# Mutating an antibody Fv against a bacterial two-component hybrid sensor and regulator

The target is a bacterial two-component hybrid sensor and regulator, possibly just one domain of it: MNRLFSEFDALARELGVEKIKTIGDAYMAVAGLPDPNPDAIAAIAKMALGMIDRLGRVNSHFGWPLQIRIGIHSGPVVAGIIGAHRFIYDVWGDTVNVASRLEAYSLPNRIHVSRDIARHLVGRFALEPRGSIDVKGKGKLETFFLSRI

The starting binder is an antibody Fv with heavy and light variable domains: VH: DVQLQESGPSLVKPSQTLSLTCSVTGDSGRPLSVSWIRKFPGNRLEYMGFVYYDGTAYYNPSLKSRISITRDTSKNQYYLDLNSVTTEDTATYYCANKDGAYWGQGTLVTVSA VL: DIVLTQSPATLSVTPGNSVSLSCRASQSVVDFLHWYQQKSHESPRLLIKYDDLLQSGIPSRFSGSGSGTDFTLSINSVETEDFGMYFCQQVLLTPQTFGGGTKLEIK

The predicted pose of the binder on its target:
């Protein structure tokens, strides 16, 4: 895991994506924060595709059977610095919860995205309709798998 | 505001290459991706392809390797080349931004011996 | 390729009345469908993106609805400036495709 997360950290730096945290075997990142990025959604899509590529190379090198599920959503978040002695930048809100639901309902080595993400990326990336997920308080959200064209 | 204008020949002989230019003026505040669309006699529209603002191009598979869409950022111009034309390529050719919000006026190209 | 079938081919209406134009896709395009107006000797004009997002500068009498394979463009209280051709376009699946159009004409 530490080797894999180090590969993801390098990829995030290359793409201008901000790592937020790891929670066990989960990796969370954001684009467009703390600094605005006019192409943030594309940066996150490239990050996700690159994560699958990096995982594949790490698996082949070490003979590992690891798989990854990825969820992507965009929307407003609450961000802040936490801690009196050590500052930790973190994000909260419904956008994060929806992204987590998309990740959980994804398939191995697939990138699961909300409709809003798909609309911004269509024509630039391939999008396969997957179906709806239920999100409490927001109803059903149409979802897609994202891949390269 | 953004304006697009097509230019090029109105008559091309069969087997030649059709070359059109889309000139873009104004400022959209965002980099443009430009699409080429043609309208055949009888009002059938065909999406030909587009070039993304980073130079990456995507083409309608029906046009296979005979189409090329490119750009020159220093001139703010976008180009369509269609090789080995036949009379079936007679159409009005439009350039548009990828979102379809801005269209050129269109240029009629006739392919005839 | 996704076939978009627009009906009716021609729709005659008296100004002030409301109309609905149909677009049916041969397979689901979710809501990745745009509507254009094209008057004689003019370029297409984008009315609605993604089924129901009315574009800036388009009168509120235009609206879109539907999803999957069945889509409708509605024009409430048609005005004389609304006569012309209307096209739908799907943008989800490669290649992108257009419908055959509906001509809206004065009754």
């Amino acid at each position: 895991m530490n080797r894999l997360f180090s590969e993801f950290d390098a990829l995030a730096r290359e793409l201008g994506v901000e790592k937020i945290k790891t929670i066990g075997d989960a990796y969370m990142a954001v684009a467009g924060l703390p600094d605005p990025n006019p192409d943030a959604i594309a940066a996150i899509a490239k990050m996700a595709l690159g994560m699958i590529d990096r995982l594949g190379r790490v698996n082949s090198h070490f003979g590992w059977p690891l798989q990854i599920r990825i969820g992507i959503h965009s929307g407003p978040v609450v961000a802040g610095i936490i801690g009196a002695h050590r500052f930790i930048y973190d994000v909260w809100g419904d956008t994060v919860n929806v992204a987590s639901r998309l990740e959980a309902y994804s398939l191995p080595n697939r990138i699961h995205v909300s409709r809003d993400i798909a609309r911004h990326l269509v024509g630039r990336f391939a999008l396969e309709p997957r179906g709806s997920i239920d999100v409490k308080g927001k109803g059903k959200l149409e979802t897609f798998f994202l891949s390269r064209i | 505001d953004v304006q697009l204008q097509e230019s090029g020949p109105s008559l091309v002989k069969p087997s030649q290459t059709l070359s059109l230019t889309c000139s873009v003026t104004g400022d959209s505040g965002r980099p443009l991706s430009v699409s080429w669309i043609r309208k055949f006699p009888g009002n059938r529209l065909e999406y030909m392809g587009f070039v993304y603002y980073d130079g990456t191009a995507y083409y309608n598979p029906s046009l296979k390797s005979r189409i090329s869409i490119t750009r020159d950022t220093s001139k703010n111009q976008y180009y369509l080349d269609l090789n080995s034309v036949t009379t079936e390529d007679t159409a009005t050719y439009y350039c548009a931004n990828k979102d379809g919000a801005y269209w050129g006026q269109g240029t009629l190209v006739t392919v005839s011996a | 390729d996704i076939v978009l079938t627009q009906s009716p081919a021609t729709l005659s209406v008296t100004p002030g009345n409301s109309v609905s134009l149909s677009c049916r896709a041969s397979q689901s395009v979710v809501d990745f469908l745009h509507w254009y107006q094209q008057k004689s000797h003019e370029s297409p004009r984008l009315l609605i993106k993604y089924d129901d997002l009315l574009q800036s500068g388009i009168p509120s009498r235009f609206s879109g609805s539907g999803s999957g394979t069945d889509f409708t463009l509605s024009i409430n209280s048609v005005e004389t400036e609304d006569f012309g051709m209307y096209f739908c376009q799907q943008v989800l699946l490669t290649p992108q495709t257009f419908g055959g159009g509906t001509k809206l004409e004065i009754k």

Residues are numbered sequentially along each chain, so the numbers may differ from standard antibody numbering. Binder residues are labelled heavy or light. All structures and binding outcomes here are computed, and none has been measured.

The site of interest on the target includes helix residues Lys46, Arg115, Ala118, Arg119 and His120, and strand residues Leu127, Pro129, Glu142 and Phe144. Loops supply Pro38, Asp39, Val122, Gly123, Arg124 and Ile149.

Each mutant is built from the running best and compared with it. At first that is the starting Fv, which cannot be placed on the target with any confidence.

## Heavy p.Tyr53Phe and light p.Phe32Asn

Once heavy p.Tyr53Phe and light p.Phe32Asn are introduced, the Fv becomes a weaker binder in the prediction. The first mutation removes a hydroxyl from CDR-H2, and the second trades an aromatic ring in CDR-L1 for a small polar amide. Neither parent nor mutant has a reliable pose, so contacts cannot explain the drop. Both mutations are discarded.

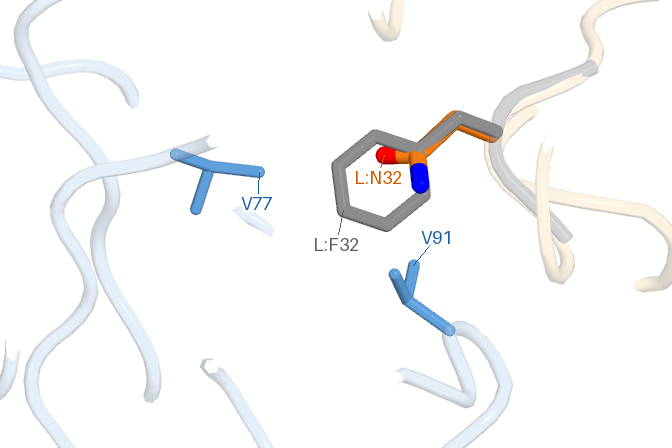
Light p.Phe32Asn with target Val77 and Val91, the old binder laid onto the new pose; in the close-ups the old side chain is gray, the new one orange and target residues blue. In every panel, a dashed line is a polar contact in that particular model; some don't hold up in repeat predictions, and the text doesn't count them.

## Light p.Val91Leu and p.Leu92Val

The mutant with light p.Val91Leu and p.Leu92Val is predicted to be a worse binder than the running best. Two neighbours in CDR-L3 swap side chains, which preserves the loop's composition but moves its bulk and branching. The binding mode remains uncertain, leaving no structural explanation, and the starting Fv stays.

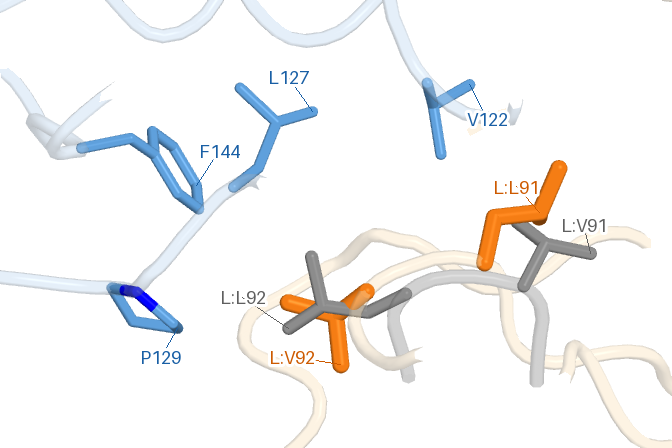
Light p.Val91Leu and p.Leu92Val with target Val122, Leu127, Pro129 and Phe144.

## Heavy p.Phe50Leu with light p.Asp31Ser and p.Tyr50Gly

Together, heavy p.Phe50Leu, light p.Asp31Ser and light p.Tyr50Gly seem to diminish predicted affinity. CDR-H2 and CDR-L2 each give up a ring, and CDR-L1 loses a negative charge. Smaller side chains offer less surface to bury, but without a trustworthy pose we cannot say which loss matters. None is kept.

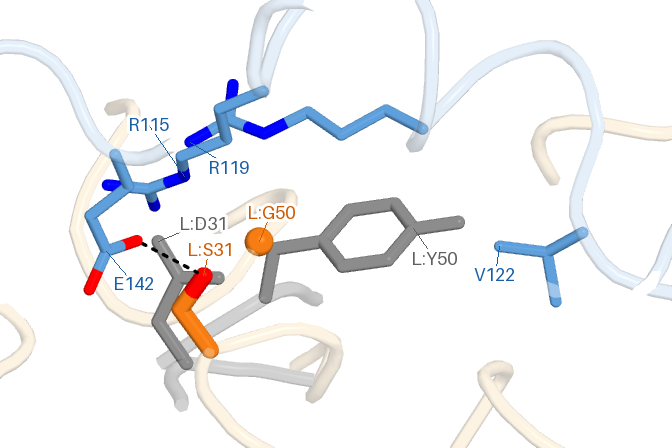
Light p.Asp31Ser and p.Tyr50Gly with target Arg115, Arg119, Val122 and Glu142.

## Heavy p.Lys98Ser with light p.Phe32Leu and p.Tyr50Gly

With heavy p.Lys98Ser, light p.Phe32Leu and light p.Tyr50Gly in place, modelled binding is weaker. These mutations take a positive charge from CDR-H3 and rings from CDR-L1 and CDR-L2. Again there is no dependable complex to inspect, and the starting Fv remains the running best.

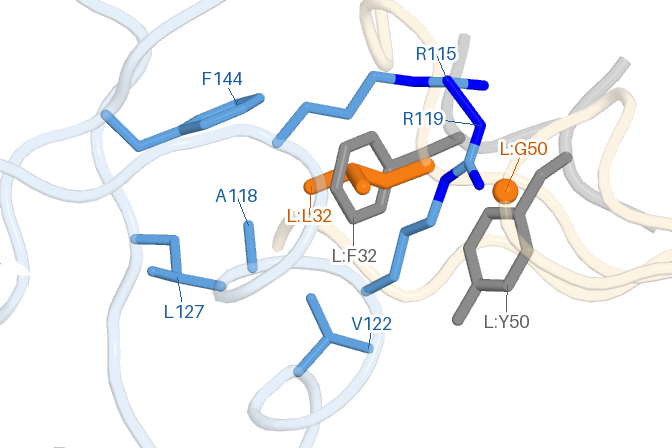
Light p.Phe32Leu and p.Tyr50Gly with target Arg115, Ala118, Arg119, Val122, Leu127 and Phe144.

## Heavy p.Phe50Tyr and p.Thr56Gln

Against this target, the mutant with heavy p.Phe50Tyr and p.Thr56Gln is computed to bind better than the running best. It also adopts a credible pose, so we can begin reading contacts.

Both positions lie in CDR-H2. Heavy Tyr50 rests against target Gly123 and forms a hydrogen bond to its backbone, while heavy Gln56 just grazes target Arg124. Glycine leaves the main chain accessible, and tyrosine can approach it with a hydroxyl that phenylalanine lacks. That bond may help fix the pose, although the two mutations are not tested separately. Both are carried forward.

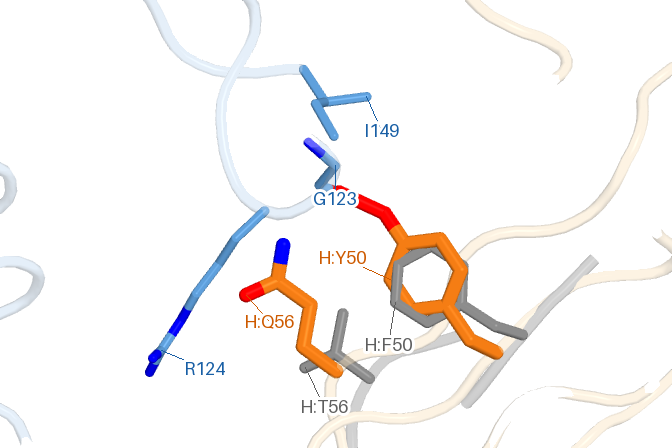
Heavy p.Phe50Tyr and p.Thr56Gln with target Gly123, Arg124 and Ile149.

## Light p.Tyr50Phe

Light p.Tyr50Phe seems to enhance predicted affinity. In CDR-L2, the tyrosine lies against target Arg119 and hydrogen-bonds to its backbone. Phenylalanine keeps the packing and gives up the bond.

This mutation comes alone, so the gain belongs to it, yet the contacts do not show why. One possibility is that the hydroxyl's bond does not repay the cost of taking it out of water. Light Phe50 joins the running best.

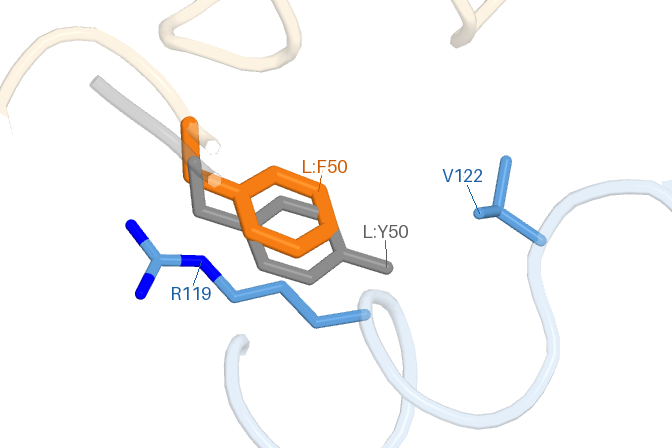
Light p.Tyr50Phe with target Arg119 and Val122.

## Heavy p.Tyr52Gly and p.Asp54Asn

Once heavy p.Tyr52Gly and p.Asp54Asn are introduced, the Fv is expected to be a much weaker binder. In the running best, both CDR-H2 residues engage target Arg124: Tyr52 lies against it and Asp54 forms a salt bridge with it. Glycine removes the ring, asparagine removes the charge, and the mutant has no reliable pose. Losing this combined hold on the arginine is a likely cause. The pair is rejected.

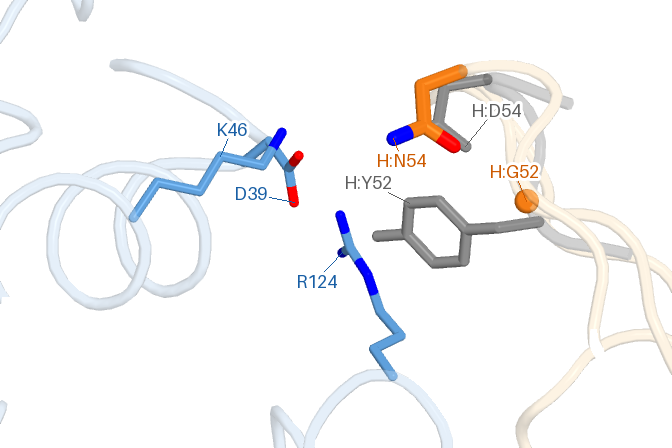
Heavy p.Tyr52Gly and p.Asp54Asn with target Asp39, Lys46 and Arg124.

## Heavy p.Arg30Tyr and light p.Phe32Trp

The mutant with heavy p.Arg30Tyr and light p.Phe32Trp is predicted to bind far worse than the running best. Heavy Arg30, in CDR-H1, has no consistent contact with the target. Light Phe32, in CDR-L1, nestles among target Ala118, Arg119, Val122 and Phe144.

The mutant can no longer be placed confidently. Tryptophan may be too large for that space, but this pair cannot rule out an effect from the heavy chain. Neither mutation is kept.

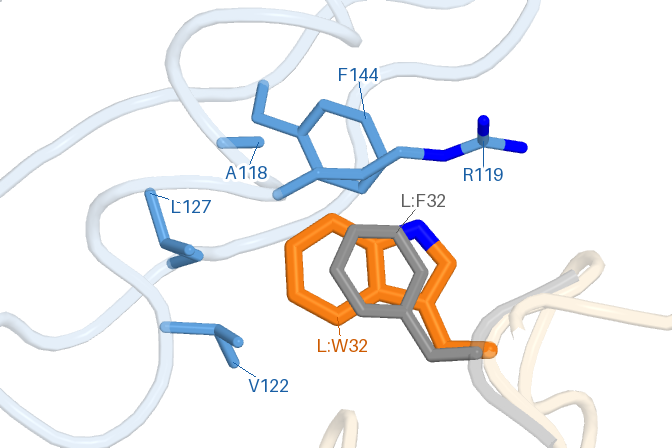
Light p.Phe32Trp with target Ala118, Arg119, Val122, Leu127 and Phe144, the mutant laid onto the earlier design's pose.

## Heavy p.Tyr52His and p.Tyr53Trp with light p.Asp31Ser

Heavy p.Tyr52His, heavy p.Tyr53Trp and light p.Asp31Ser together appear to lower computed affinity. In CDR-H2, His52 keeps the packing against target Arg124 and adds a hydrogen bond to it. Trp53 still lies against target Asp39 but lacks the hydrogen bond that tyrosine makes there.

In CDR-L1, Asp31 forms salt bridges with target Arg115 and Arg119, whereas serine only brushes Arg119 and Glu142. Heavy Tyr50, though unchanged, also loses its bond and packing with target Gly123. These losses plausibly outweigh the new bond, and the running best stands.

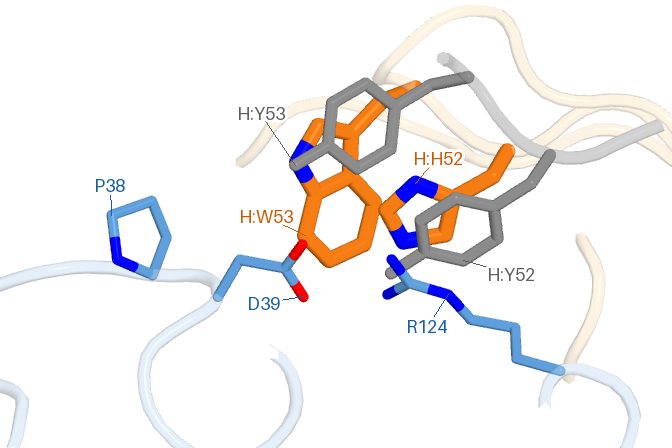
Heavy p.Tyr52His and p.Tyr53Trp with target Pro38, Asp39 and Arg124.

## Light p.Val30Ile and p.Leu92Ile

After light p.Val30Ile and p.Leu92Ile are introduced, predicted binding is much weaker. Val30, in CDR-L1, sits against target Pro129, Glu142 and Phe144. Leu92, in CDR-L3, makes glancing contact with target Val122, Leu127, Pro129 and Phe144.

Both substitutions look conservative, adding a methyl group at one position and moving a branch at the other, yet the pose becomes uncertain. Since both face the same patch, the result suggests that shape matters there as well as hydrophobicity. Valine and leucine are retained.

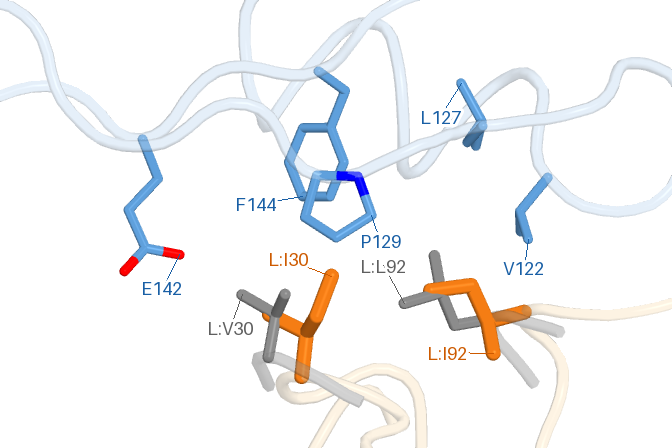
Light p.Val30Ile and p.Leu92Ile with target Val122, Leu127, Pro129, Glu142 and Phe144.

## Heavy p.Tyr58Trp and light p.Leu93Tyr

The mutant with heavy p.Tyr58Trp and light p.Leu93Tyr is modelled as a better binder than the running best. Heavy Tyr58, in CDR-H2, hydrogen-bonds to the backbone of target Arg124 and lies against Arg124 and Ile149. Tryptophan makes no persistent contact in this model. Heavy Lys98 also loses a hydrogen bond to the backbone of target Val122.

In CDR-L3, light Tyr93 just reaches target Pro129, where leucine had no stable contact. So small an addition, set against those losses, does not explain the improvement. Both mutations are carried forward.

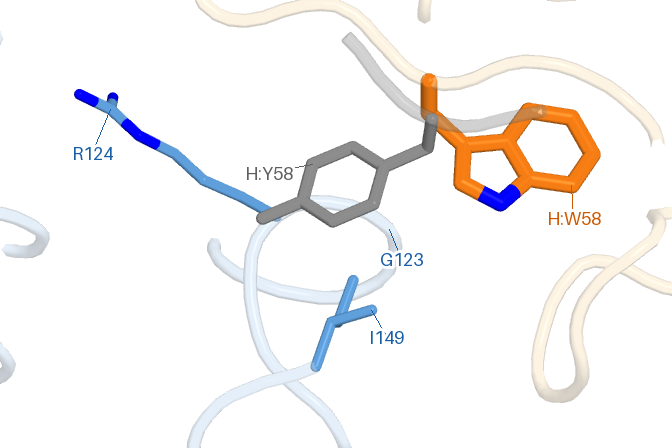
Heavy p.Tyr58Trp with target Gly123, Arg124 and Ile149.

## Heavy p.Tyr52Lys and light p.Asp31Ser

Heavy p.Tyr52Lys with light p.Asp31Ser seems to diminish predicted affinity sharply. The CDR-H2 ring beside target Arg124 becomes a positively charged side chain, and CDR-L1 loses the carboxylate that pairs with target Arg115 and Arg119. No convincing pose survives. Both mutations make the binder more positive where it faces arginines, so poorer charge matching is a reasonable inference. They are discarded.

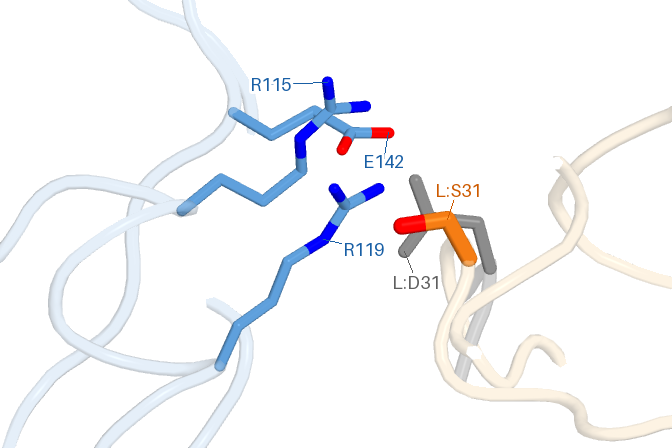
Light p.Asp31Ser with target Arg115, Arg119 and Glu142.

## Heavy p.Gly100Phe and p.Ala101Asp with light p.Thr94Asn

Once heavy p.Gly100Phe, heavy p.Ala101Asp and light p.Thr94Asn are introduced, the Fv is predicted to become a tighter binder. Neither CDR-H3 position holds a contact with the target before or after. In CDR-L3, light Asn94 lightly meets target Gly123 and Ile149, where threonine had no regular contact.

The clearer changes occur elsewhere. Heavy Pro31, in CDR-H1, now settles against target Pro38 and Asp39, and heavy Gln56 gains a hydrogen bond to the backbone of target Arg124. The mutations may act indirectly by adjusting how the loops sit, though no single one can be credited. All three enter the running best.

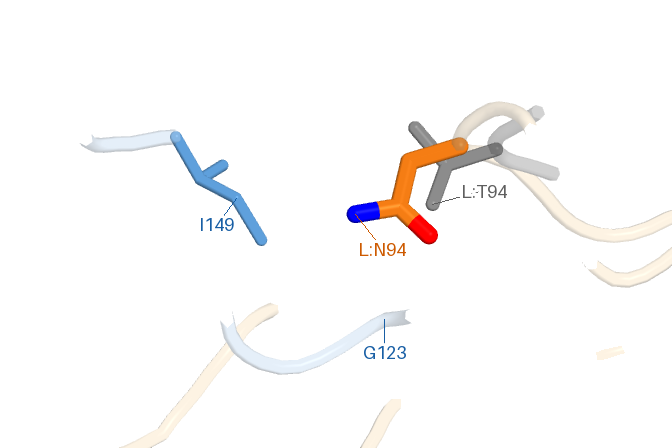
Light p.Thr94Asn with target Gly123 and Ile149.

## Light p.Phe32Trp

The light p.Phe32Trp mutant is computed to be a far worse binder than the running best. Phenylalanine again occupies the space among target Ala118, Arg119, Val122 and Phe144, and with tryptophan the model loses confidence in the pose. This time the CDR-L1 mutation stands alone, so it is sufficient for the drop. The larger ring probably does not fit. The earlier asparagine and leucine mutants also fared worse, though they carried other mutations and had no reliable pose. Phe32 stays.

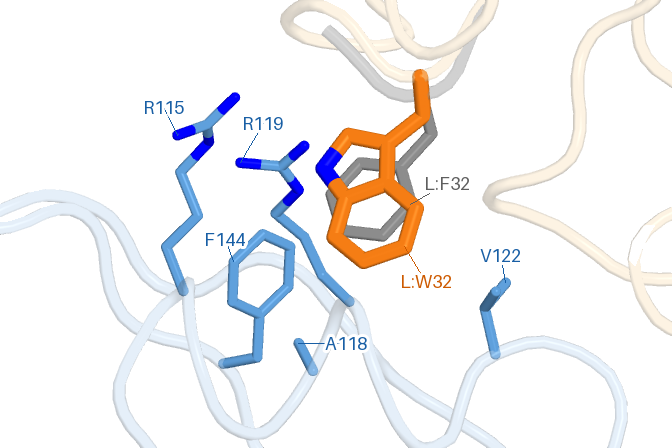
Light p.Phe32Trp with target Arg115, Ala118, Arg119, Val122 and Phe144.

## Heavy p.Asp54Leu and p.Trp58Ile with light p.Asn94Tyr

Heavy p.Asp54Leu, heavy p.Trp58Ile and light p.Asn94Tyr together seem to reduce modelled affinity greatly. In the running best, heavy Asp54 forms salt bridges with target Lys46 and Arg124, while leucine makes no lasting contact. Also in CDR-H2, Trp58 by now lies against target Ile149, and isoleucine reaches both Ile149 and Arg124.

Light Tyr94 loses asparagine's faint contacts with target Gly123 and Ile149, and heavy Gln56 loses its hydrogen bonds to the backbone and side chain of target Arg124. The extra packing apparently cannot replace this polar network. None of the mutations is kept.

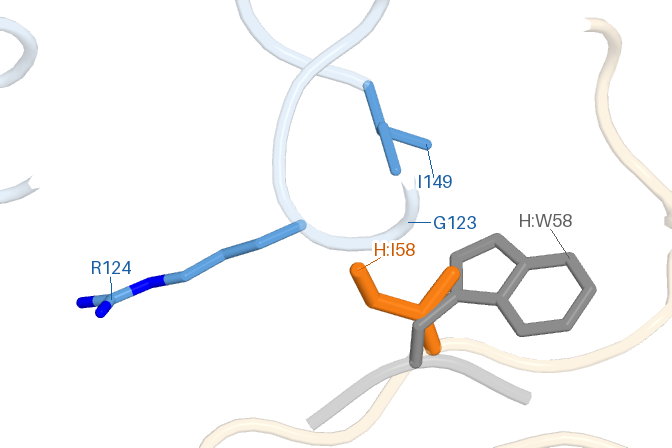
Heavy p.Trp58Ile with target Gly123, Arg124 and Ile149.

## The best design

The best design carries heavy p.Phe50Tyr, p.Thr56Gln, p.Tyr58Trp, p.Gly100Phe and p.Ala101Asp, with light p.Tyr50Phe, p.Leu93Tyr and p.Thr94Asn. It is predicted to bind far better than the starting Fv, and its interface is modelled with confidence.

Its sequence is: VH: DVQLQESGPSLVKPSQTLSLTCSVTGDSGRPLSVSWIRKFPGNRLEYMGYVYYDGQAWYNPSLKSRISITRDTSKNQYYLDLNSVTTEDTATYYCANKDFDYWGQGTLVTVSA VL: DIVLTQSPATLSVTPGNSVSLSCRASQSVVDFLHWYQQKSHESPRLLIKFDDLLQSGIPSRFSGSGSGTDFTLSINSVETEDFGMYFCQQVLYNPQTFGGGTKLEIK

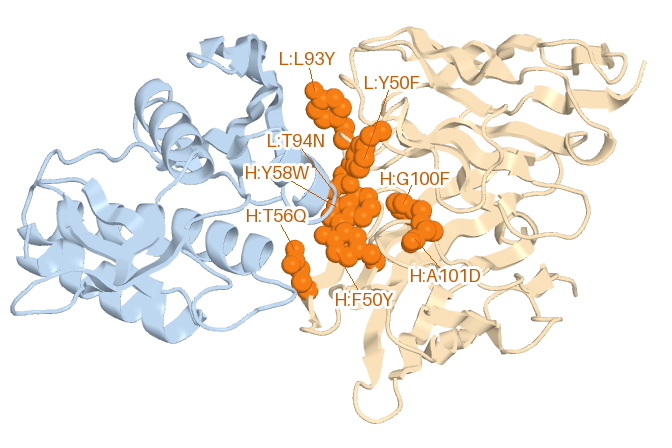
The whole final complex, with the target pale blue, the binder pale orange and side chains that differ from the start shown as orange spheres.

## What this target wants from a binder

The predictions favor acidic side chains opposite the target's basic residues. Heavy Asp54 pairs with Lys46 and Arg124, and light Asp31 with Arg115 and Arg119. Every mutant lacking either aspartate fares worse, though each also carries other mutations.

Around the target's loops, they favor rings and hydrogen-bonding groups in CDR-H2. Heavy Tyr50 bonds to the Gly123 backbone, Tyr52 and Gln56 hold Arg124, Tyr53 bonds to Asp39, and Trp58 covers Ile149. Heavy Pro31 adds packing at Pro38 and Asp39, and heavy Lys98 bonds to the His120 backbone.

On the light chain, they favor nonpolar side chains of well-matched size. Phe32 sits among target Ala118, Arg119, Val122 and Phe144, Val30 lies against Pro129, Glu142 and Phe144, and Leu92 meets Pro129. Against target Arg119, phenylalanine is preferred to tyrosine at light position 50.

The clearest thing to avoid is tryptophan at light position 32. On the less direct evidence of combined mutations, the predictions also disfavor neutralizing either aspartate, putting glycine or lysine at heavy position 52, and placing isoleucine at light positions 30 and 92 together.